How does an antibody grip a surface where charged side chains crowd around a few hydrophobic ones? Burying a charge costs water contacts, so shape and electrostatics have to be reconciled. The site here, on a phage integrase SAM-like domain-containing protein from Alistipes, spans helices and loops that mix arginines, lysines and acids with aromatic and aliphatic residues. All structures and effects on binding described here come from computation, not experiment.

The target sequence is: MGDDCRLLQTFNEYLADFLKRVDKDRAYFTYEDYCLRRRRLAAFLEYEYHVKDIPFKEPKGDFIDKFVVYLSTVKGIASGTIHAGVKKLRLMTYTVYKNGWVSVDPFAGFHVKPTYAERRYLPCNWSSRSS

The starting antibody Fv is: VH: DVQLQESGPSLVKPSQTLSLTCSVTGDSVSDDYWSWIRKFPGNRLEYMGYVNYSGNTLYNPSLKSRISITRDTSKNQYYLDLNSVTTEDTATYYCANKFDFYWGQGTLVTVSA VL: DIVLTQSPATLSVTPGNSVSLSCRASQSVSDKLHWYQQKSHESPRLLIKYVSTLQSGIPSRFSGSGSGTDFTLSINSVETEDFGMYFCQQIYGITNTFGGGTKLEIK

Here is the predicted structure of the unmutated complex.
Amino acid sequence: MGDDCRLLQTFNEYLADFLKRVDKDRAYFTYEDYCLRRRRLAAFLEYEYHVKDIPFKEPKGDFIDKFVVYLSTVKGIASGTIHAGVKKLRLMTYTVYKNGWVSVDPFAGFHVKPTYAERRYLPCNWSSRSS
Amino acid sequence: DVQLQESGPSLVKPSQTLSLTCSVTGDSVSDDYWSWIRKFPGNRLEYMGYVNYSGNTLYNPSLKSRISITRDTSKNQYYLDLNSVTTEDTATYYCANKFDFYWGQGTLVTVSA
Amino acid sequence: DIVLTQSPATLSVTPGNSVSLSCRASQSVSDKLHWYQQKSHESPRLLIKYVSTLQSGIPSRFSGSGSGTDFTLSINSVETEDFGMYFCQQIYGITNTFGGGTKLEIK
């Protein structure tokens, strides 16, 4: 019961349990895909925060946005690949929360808005390239 | 977006090693899963195997003793070596990203004396 | 290995008519099944992933359904550009496998 659970360590435990179920009701392909997404998150934590792990509940509202920017600008990964990976990370955090491994889902407030939204003036996008 | 391109000989003699290169742009070979897949003349597709970001490989058991998939992260390339080929290895060979479904154009390799 | 059996092997259709292509797995693959289209001399193109998720740029006349062992790709009002090979792929097992394909041809 993890009030002191770490984000990547919790994913490690989830993936170890997932791997045990591959012969039953989990696909090995999915296990490998989740491992890739965890690896990318680990690299982001070292890049942005200079740490190997963080508390499971530490991610806040702009955490995913910073991660997306990192994958795009630092790692050069294509947008579709980035968004697919973020959805899989969110599935992992929701699953461990839903199953009672942790007391919160740190990404519960994050979601992709539908593109049909209200008519609005398009905001000017700011380029975040470093100088 | 990600682009993959196969290169190598179009003709290989029986008993030789078939060697192909996949050149990748728009993603890093050191940071994903990279596959080889082939299509036989009868339109049957076979997943051959992959190499991943740790250099770990997984091979189709039917090819296990003959296949090697390697990478060179400095060139952003990965490779297929298939040993001891026969005419039954004649196929179009594709490199592909495992999870995001980018495929190369494919290259036909004919195994013939 | 998980065997995927596609039927029919060849399907002749007049443009404008609707068709369904079958893929049957030798054991449950849950929802871990993809559909590809391949035209002559082209690489396979992903149409649908995870049974029913239509990929960007694929016409809405394509749809997928099924679960477990029985899966269907449906094409509503076939167009001339749709002729070619269709493959299912399972990604449930450690070794991914493809079906034998269905050739969709003009009647």

Residues are numbered sequentially along each chain, not by an antibody convention. Each trial mutates the best design so far and is compared with it.

What does heavy-chain D32A do to a CDR-H1 position that forms a salt bridge with target R40? The design ranks lower, and no reliable pose emerges. Alanine cannot pair with arginine, which probably explains the loss.

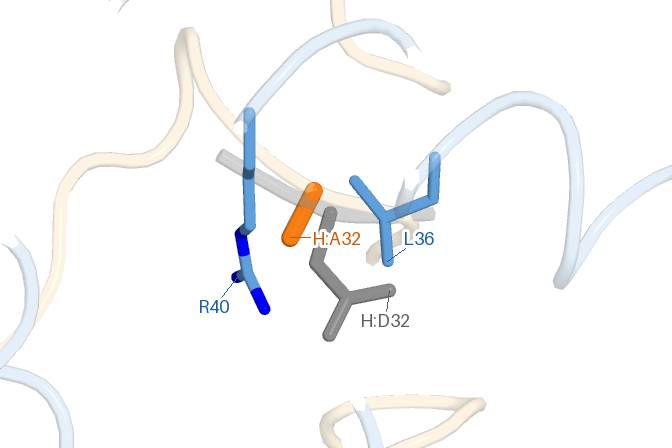
Heavy-chain D32A is shown near target L36 and R40, with the old side chain gray, the new one orange and target residues blue. In every panel, a dashed line is a polar contact in that particular model; the text counts only contacts that most of the models share.

How does heavy-chain S30H fare, where the CDR-H1 serine makes a backbone hydrogen bond to target R39? By the model, binding is less likely, and the antibody's placement is uncertain. Histidine keeps the same backbone, so its ring may crowd the loop.

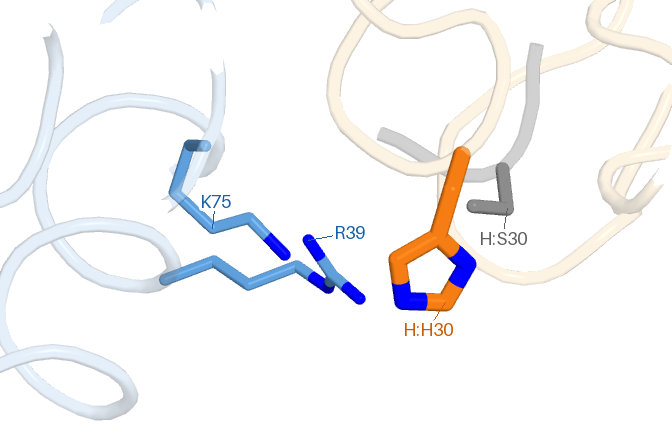
Heavy-chain S30H is shown with target R39 and K75.

Next door, heavy-chain D31 has a salt bridge with target R39 and a backbone hydrogen bond to R40. What follows from D31E? The design ranks far higher, and the mutation is kept. Glutamate retains the bond to R40 but switches its salt bridge to target K75, packing against K75 and I77. Its extra methylene seems to bring this patch within reach. Heavy-chain D27 also gains contact with target A78, and heavy-chain F101 with target F29.

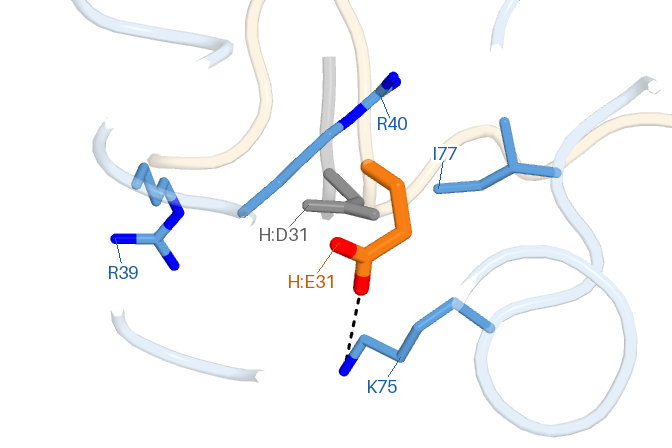
Heavy-chain D31E is shown with target R39, R40, K75 and I77.

In CDR-H2, heavy-chain Y53 rests against target L36 and R39. What if Y53D trades the ring for a charge? The model finds this design more likely to bind, and it is carried forward. Aspartate still touches L36 and forms a salt bridge with R39, which also gains a hydrogen bond from heavy-chain Y33. Restoring an acidic partner to R39 plausibly outweighs the contacts that light-chain Y92 loses with target R26, A27 and Y28.

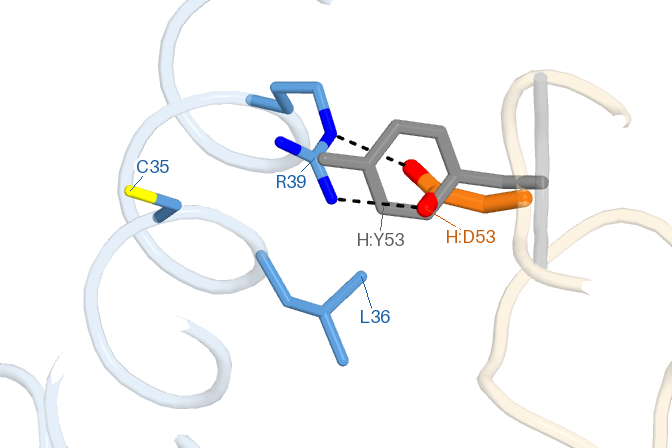
Heavy-chain Y53D is shown with target C35, L36 and R39.

Can a ring stand in for the salt bridge to target R40, as in heavy-chain D32F? This variant ranks far lower and has no dependable pose. Like alanine, phenylalanine leaves R40 without its counter-charge, and its bulk may add crowding.

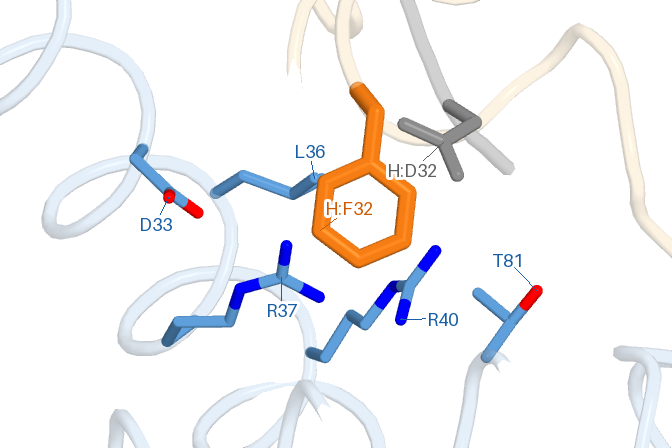
Heavy-chain D32F is laid onto the earlier design's pose, with target D33, L36, R37, R40 and T81.

Heavy-chain E31 now contacts target R40, K75 and I77. Where does E31Y lead? The antibody is much less likely to bind, by the model, which cannot place it with confidence. Tyrosine offers packing surface but no charge for K75, suggesting that this position needs acidity as well as reach.

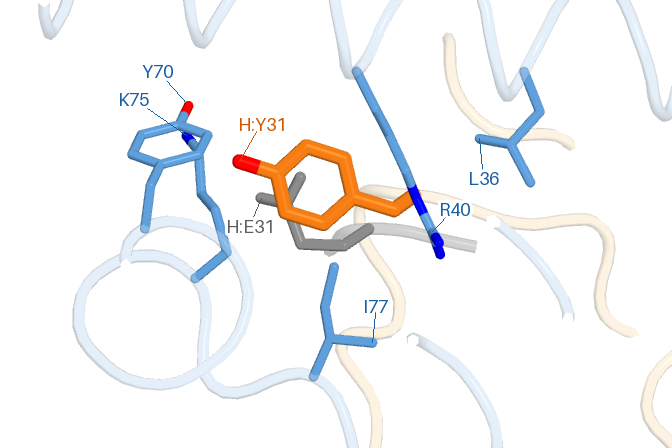
Heavy-chain E31Y is laid onto the earlier design's pose, with target L36, R40, Y70, K75 and I77.

What about heavy-chain N52H, at a CDR-H2 residue that only grazes target R39? The design falls far down the ranking, without a trustworthy pose. So faint a contact does not explain the drop; the asparagine may instead support the loop's shape.

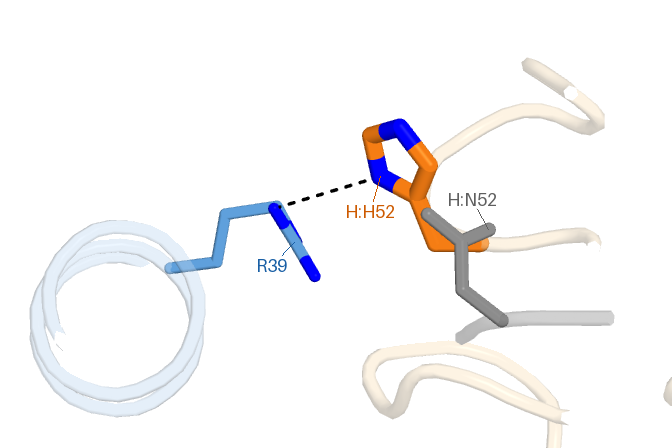
Heavy-chain N52H is shown with target R39.

Heavy-chain Y33 in CDR-H1 lies against target E32 and L36 and hydrogen-bonds to R39. What happens when Y33F removes its hydroxyl? The design ranks much lower, and its pose is unresolved. Since the ring remains, the hydroxyl seems to matter, probably through its bond to R39.

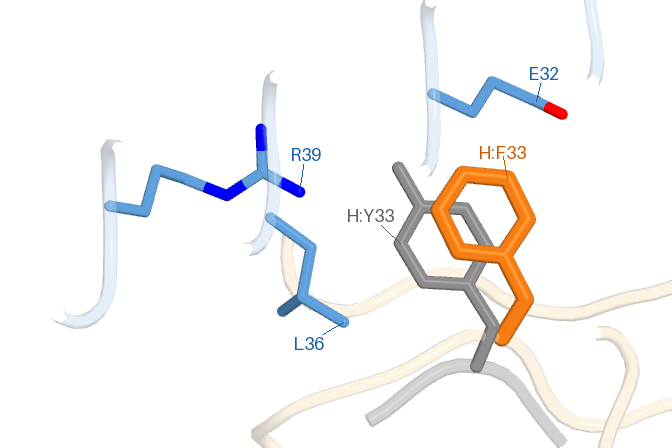
Heavy-chain Y33F is laid onto the earlier design's pose, with target E32, L36 and R39.

How does heavy-chain D32E affect the pairing with target R40? The ranking is about the same, so aspartate stays. Glutamate preserves the salt bridge, while light-chain Y92 regains contact with target A27 and Y28. Taken with alanine and phenylalanine, this suggests that charge matters more here than exact length.

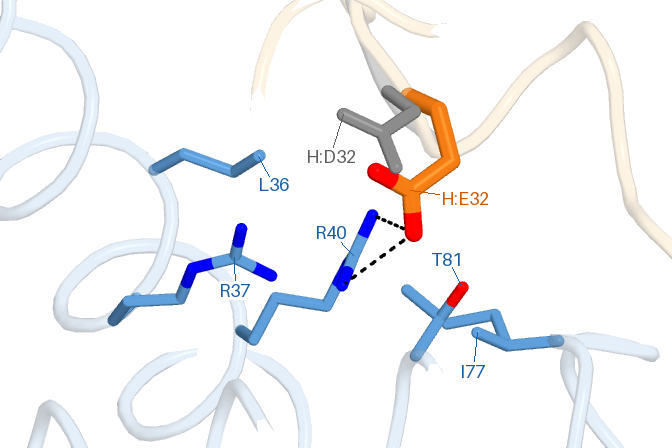
Heavy-chain D32E is shown with target L36, R37, R40, I77 and T81.

With heavy-chain N52L, what comes of putting a hydrophobic residue at the position that brushes target R39? Binding becomes far less likely in the model, and no firm pose is found. Leucine is close to asparagine in size, so both substitutions may disturb something specific to the amide, though the target contacts cannot show this.

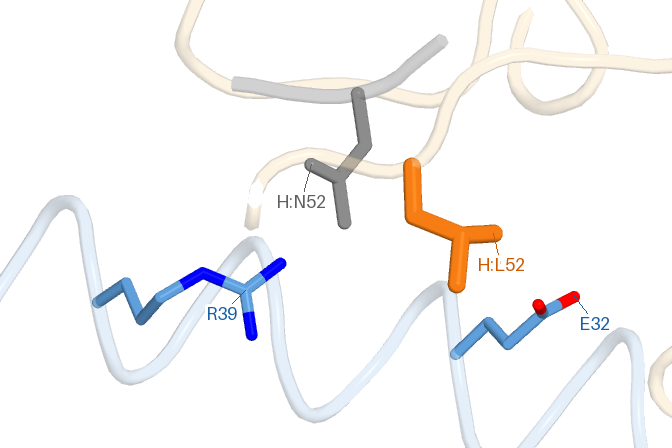
Heavy-chain N52L is laid onto the earlier design's pose, with target E32 and R39.

In CDR-H3, heavy-chain D100 touches target T81 but no longer has its starting salt bridge with R37. What does D100Y bring? The design ranks about level, and the mutation is not adopted. Tyrosine hydrogen-bonds to R37 and packs against T81 and A84, and light-chain Y92 recovers its backbone bond with target Y28. The added contacts may be offset by losing an acid near a basic surface.

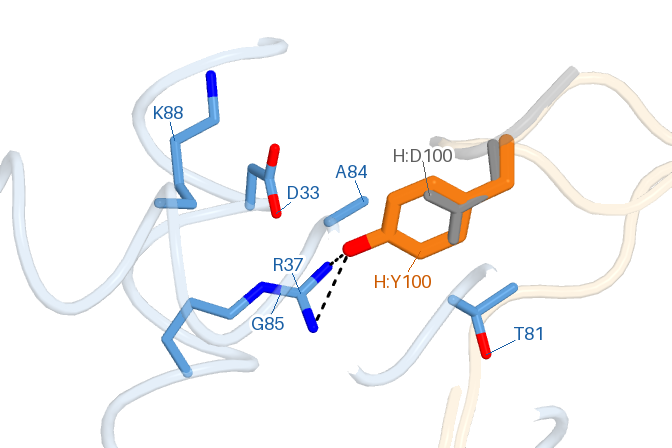
Heavy-chain D100Y is shown with target D33, R37, T81, A84, G85 and K88.

Light-chain I94, in CDR-L3, leans on target Y28. How does I94R compare? It ranks higher and joins the best design so far. Arginine still packs against Y28 and adds a salt bridge with target D23, while light-chain Y92 regains contact with target R26 and A27. A long side chain with a charged tip apparently serves both the ring and the acid.

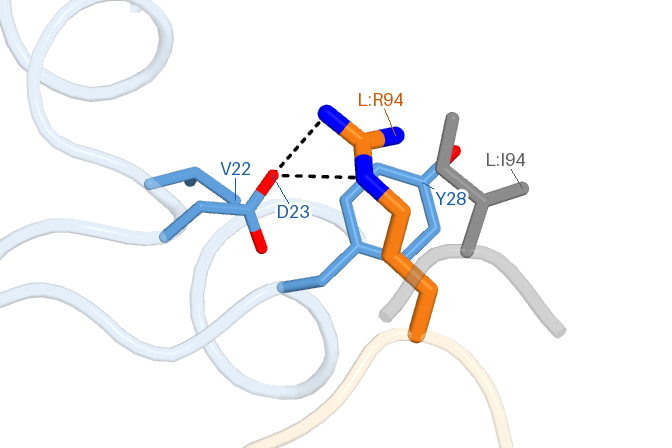
Light-chain I94R is shown with target V22, D23 and Y28.

Light-chain Y92 hydrogen-bonds to the backbone of target K24 and Y28 and packs on R26 and A27. What is the effect of Y92W? The modelled likelihood of binding hardly moves, and tyrosine is retained. Tryptophan lies along target K24 through A27 without those hydrogen bonds, so broader packing may compensate for them.

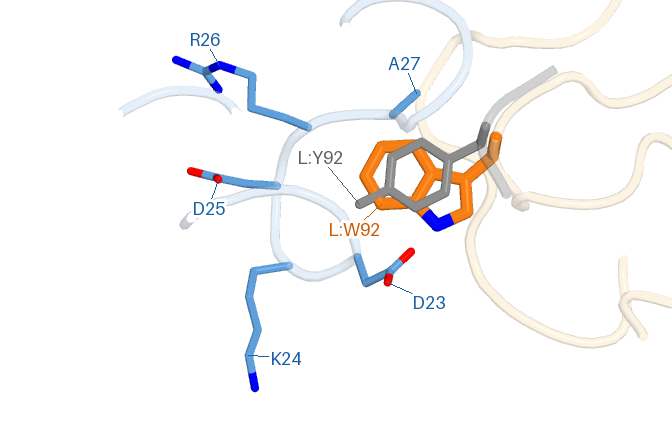
Light-chain Y92W is shown with target D23, K24, D25, R26 and A27.

In CDR-L1, light-chain K32 touches target A27. What does the model make of K32W? It rates the design less likely to bind. Tryptophan contacts both A27 and T30 of the target, but light-chain Y92 loses its packing on target R26. The large ring may unsettle that neighbor, although the contacts give no clear cause.

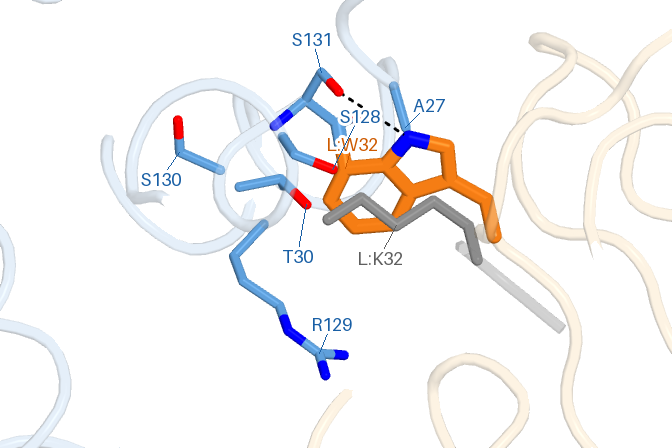
Light-chain K32W is shown with target A27, T30 and S128 through S131.

Heavy-chain Y50 in CDR-H2 packs against target E32 and hydrogen-bonds to it. How does Y50L play out? The rank is essentially unchanged, so tyrosine remains. Leucine contacts target F29, as do heavy-chain L58 and light-chain N96, while heavy-chain F101 and light-chain I91 lose that ring. Target E32 loses its salt bridge with heavy-chain K98 but gains a hydrogen bond from heavy-chain Y33. The exchanges appear to balance.

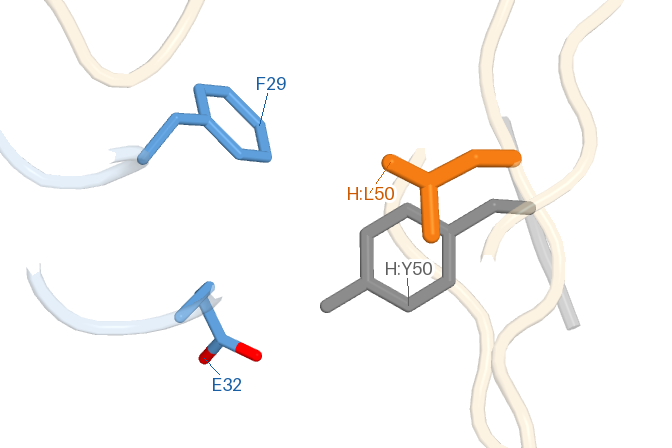
Heavy-chain Y50L is shown with target F29 and E32.

What follows from heavy-chain F99S, where the CDR-H3 ring nestles against target F29, E32, D33 and L36? The design ranks far lower. Serine only skims target D33, L36 and R37, and heavy-chain F101 loses contact with F29. New contacts from heavy-chain Y33, L58 and D100 seem unable to make up for the missing hydrophobic bulk.

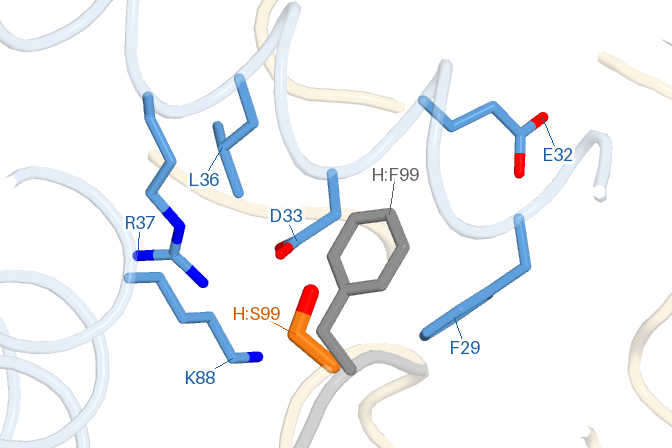
Heavy-chain F99S is shown with target F29, E32, D33, L36, R37 and K88.

Heavy-chain L58 in CDR-H2 makes only glancing contact with target Y28 and E32. What does L58D do? By the model, binding is about as likely as before, and leucine stays. Aspartate makes no lasting target contact, and light-chain Y92 slips off target R26. The position is probably too peripheral to matter much.

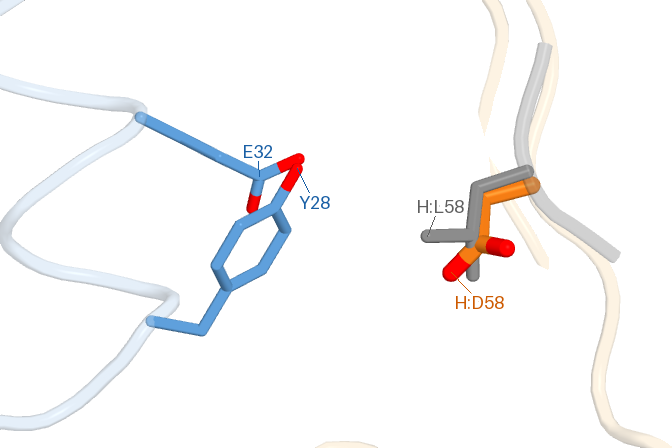
Heavy-chain L58D is shown with target Y28 and E32.

The best design overall combines heavy-chain D31E+Y53D with light-chain I94R. It ranks far higher than the start, and its interface is predicted with confidence.

Its sequence is: VH: DVQLQESGPSLVKPSQTLSLTCSVTGDSVSEDYWSWIRKFPGNRLEYMGYVNDSGNTLYNPSLKSRISITRDTSKNQYYLDLNSVTTEDTATYYCANKFDFYWGQGTLVTVSA VL: DIVLTQSPATLSVTPGNSVSLSCRASQSVSDKLHWYQQKSHESPRLLIKYVSTLQSGIPSRFSGSGSGTDFTLSINSVETEDFGMYFCQQIYGRTNTFGGGTKLEIK

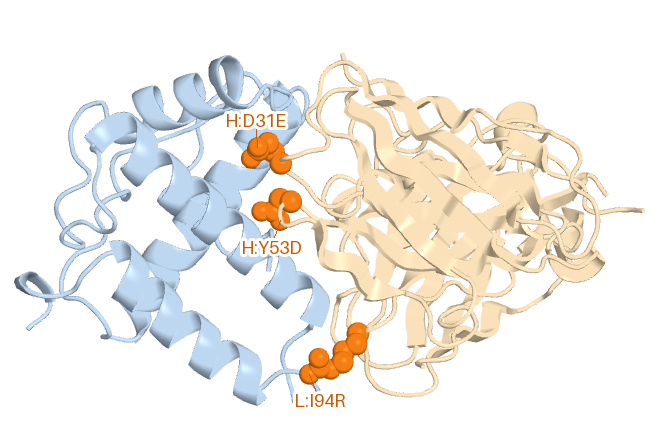
The whole final complex is shown with the target pale blue, the antibody pale orange and the side chains that differ from the start as orange spheres.

For this target, the predictions favor acids facing the basic residues: heavy-chain E31 for target K75, aspartate or glutamate at heavy-chain 32 for R40, and heavy-chain D53 for R39. They also favor the ring of heavy-chain F99 against target F29 and L36, the hydroxyl of heavy-chain Y33 near R39, and asparagine at heavy-chain 52. Light-chain 94 does better with arginine, which spans target Y28 and D23.

Heavy-chain 50, 58 and 100 and light-chain 92 tolerate the substitutions tried, with no predicted gain. The model argues against neutralizing heavy-chain 31 or 32, shrinking F99 to serine, or placing histidine at heavy-chain 30 or tryptophan at light-chain 32. It favors well-placed charge pairs around an intact aromatic center over simply adding contact area.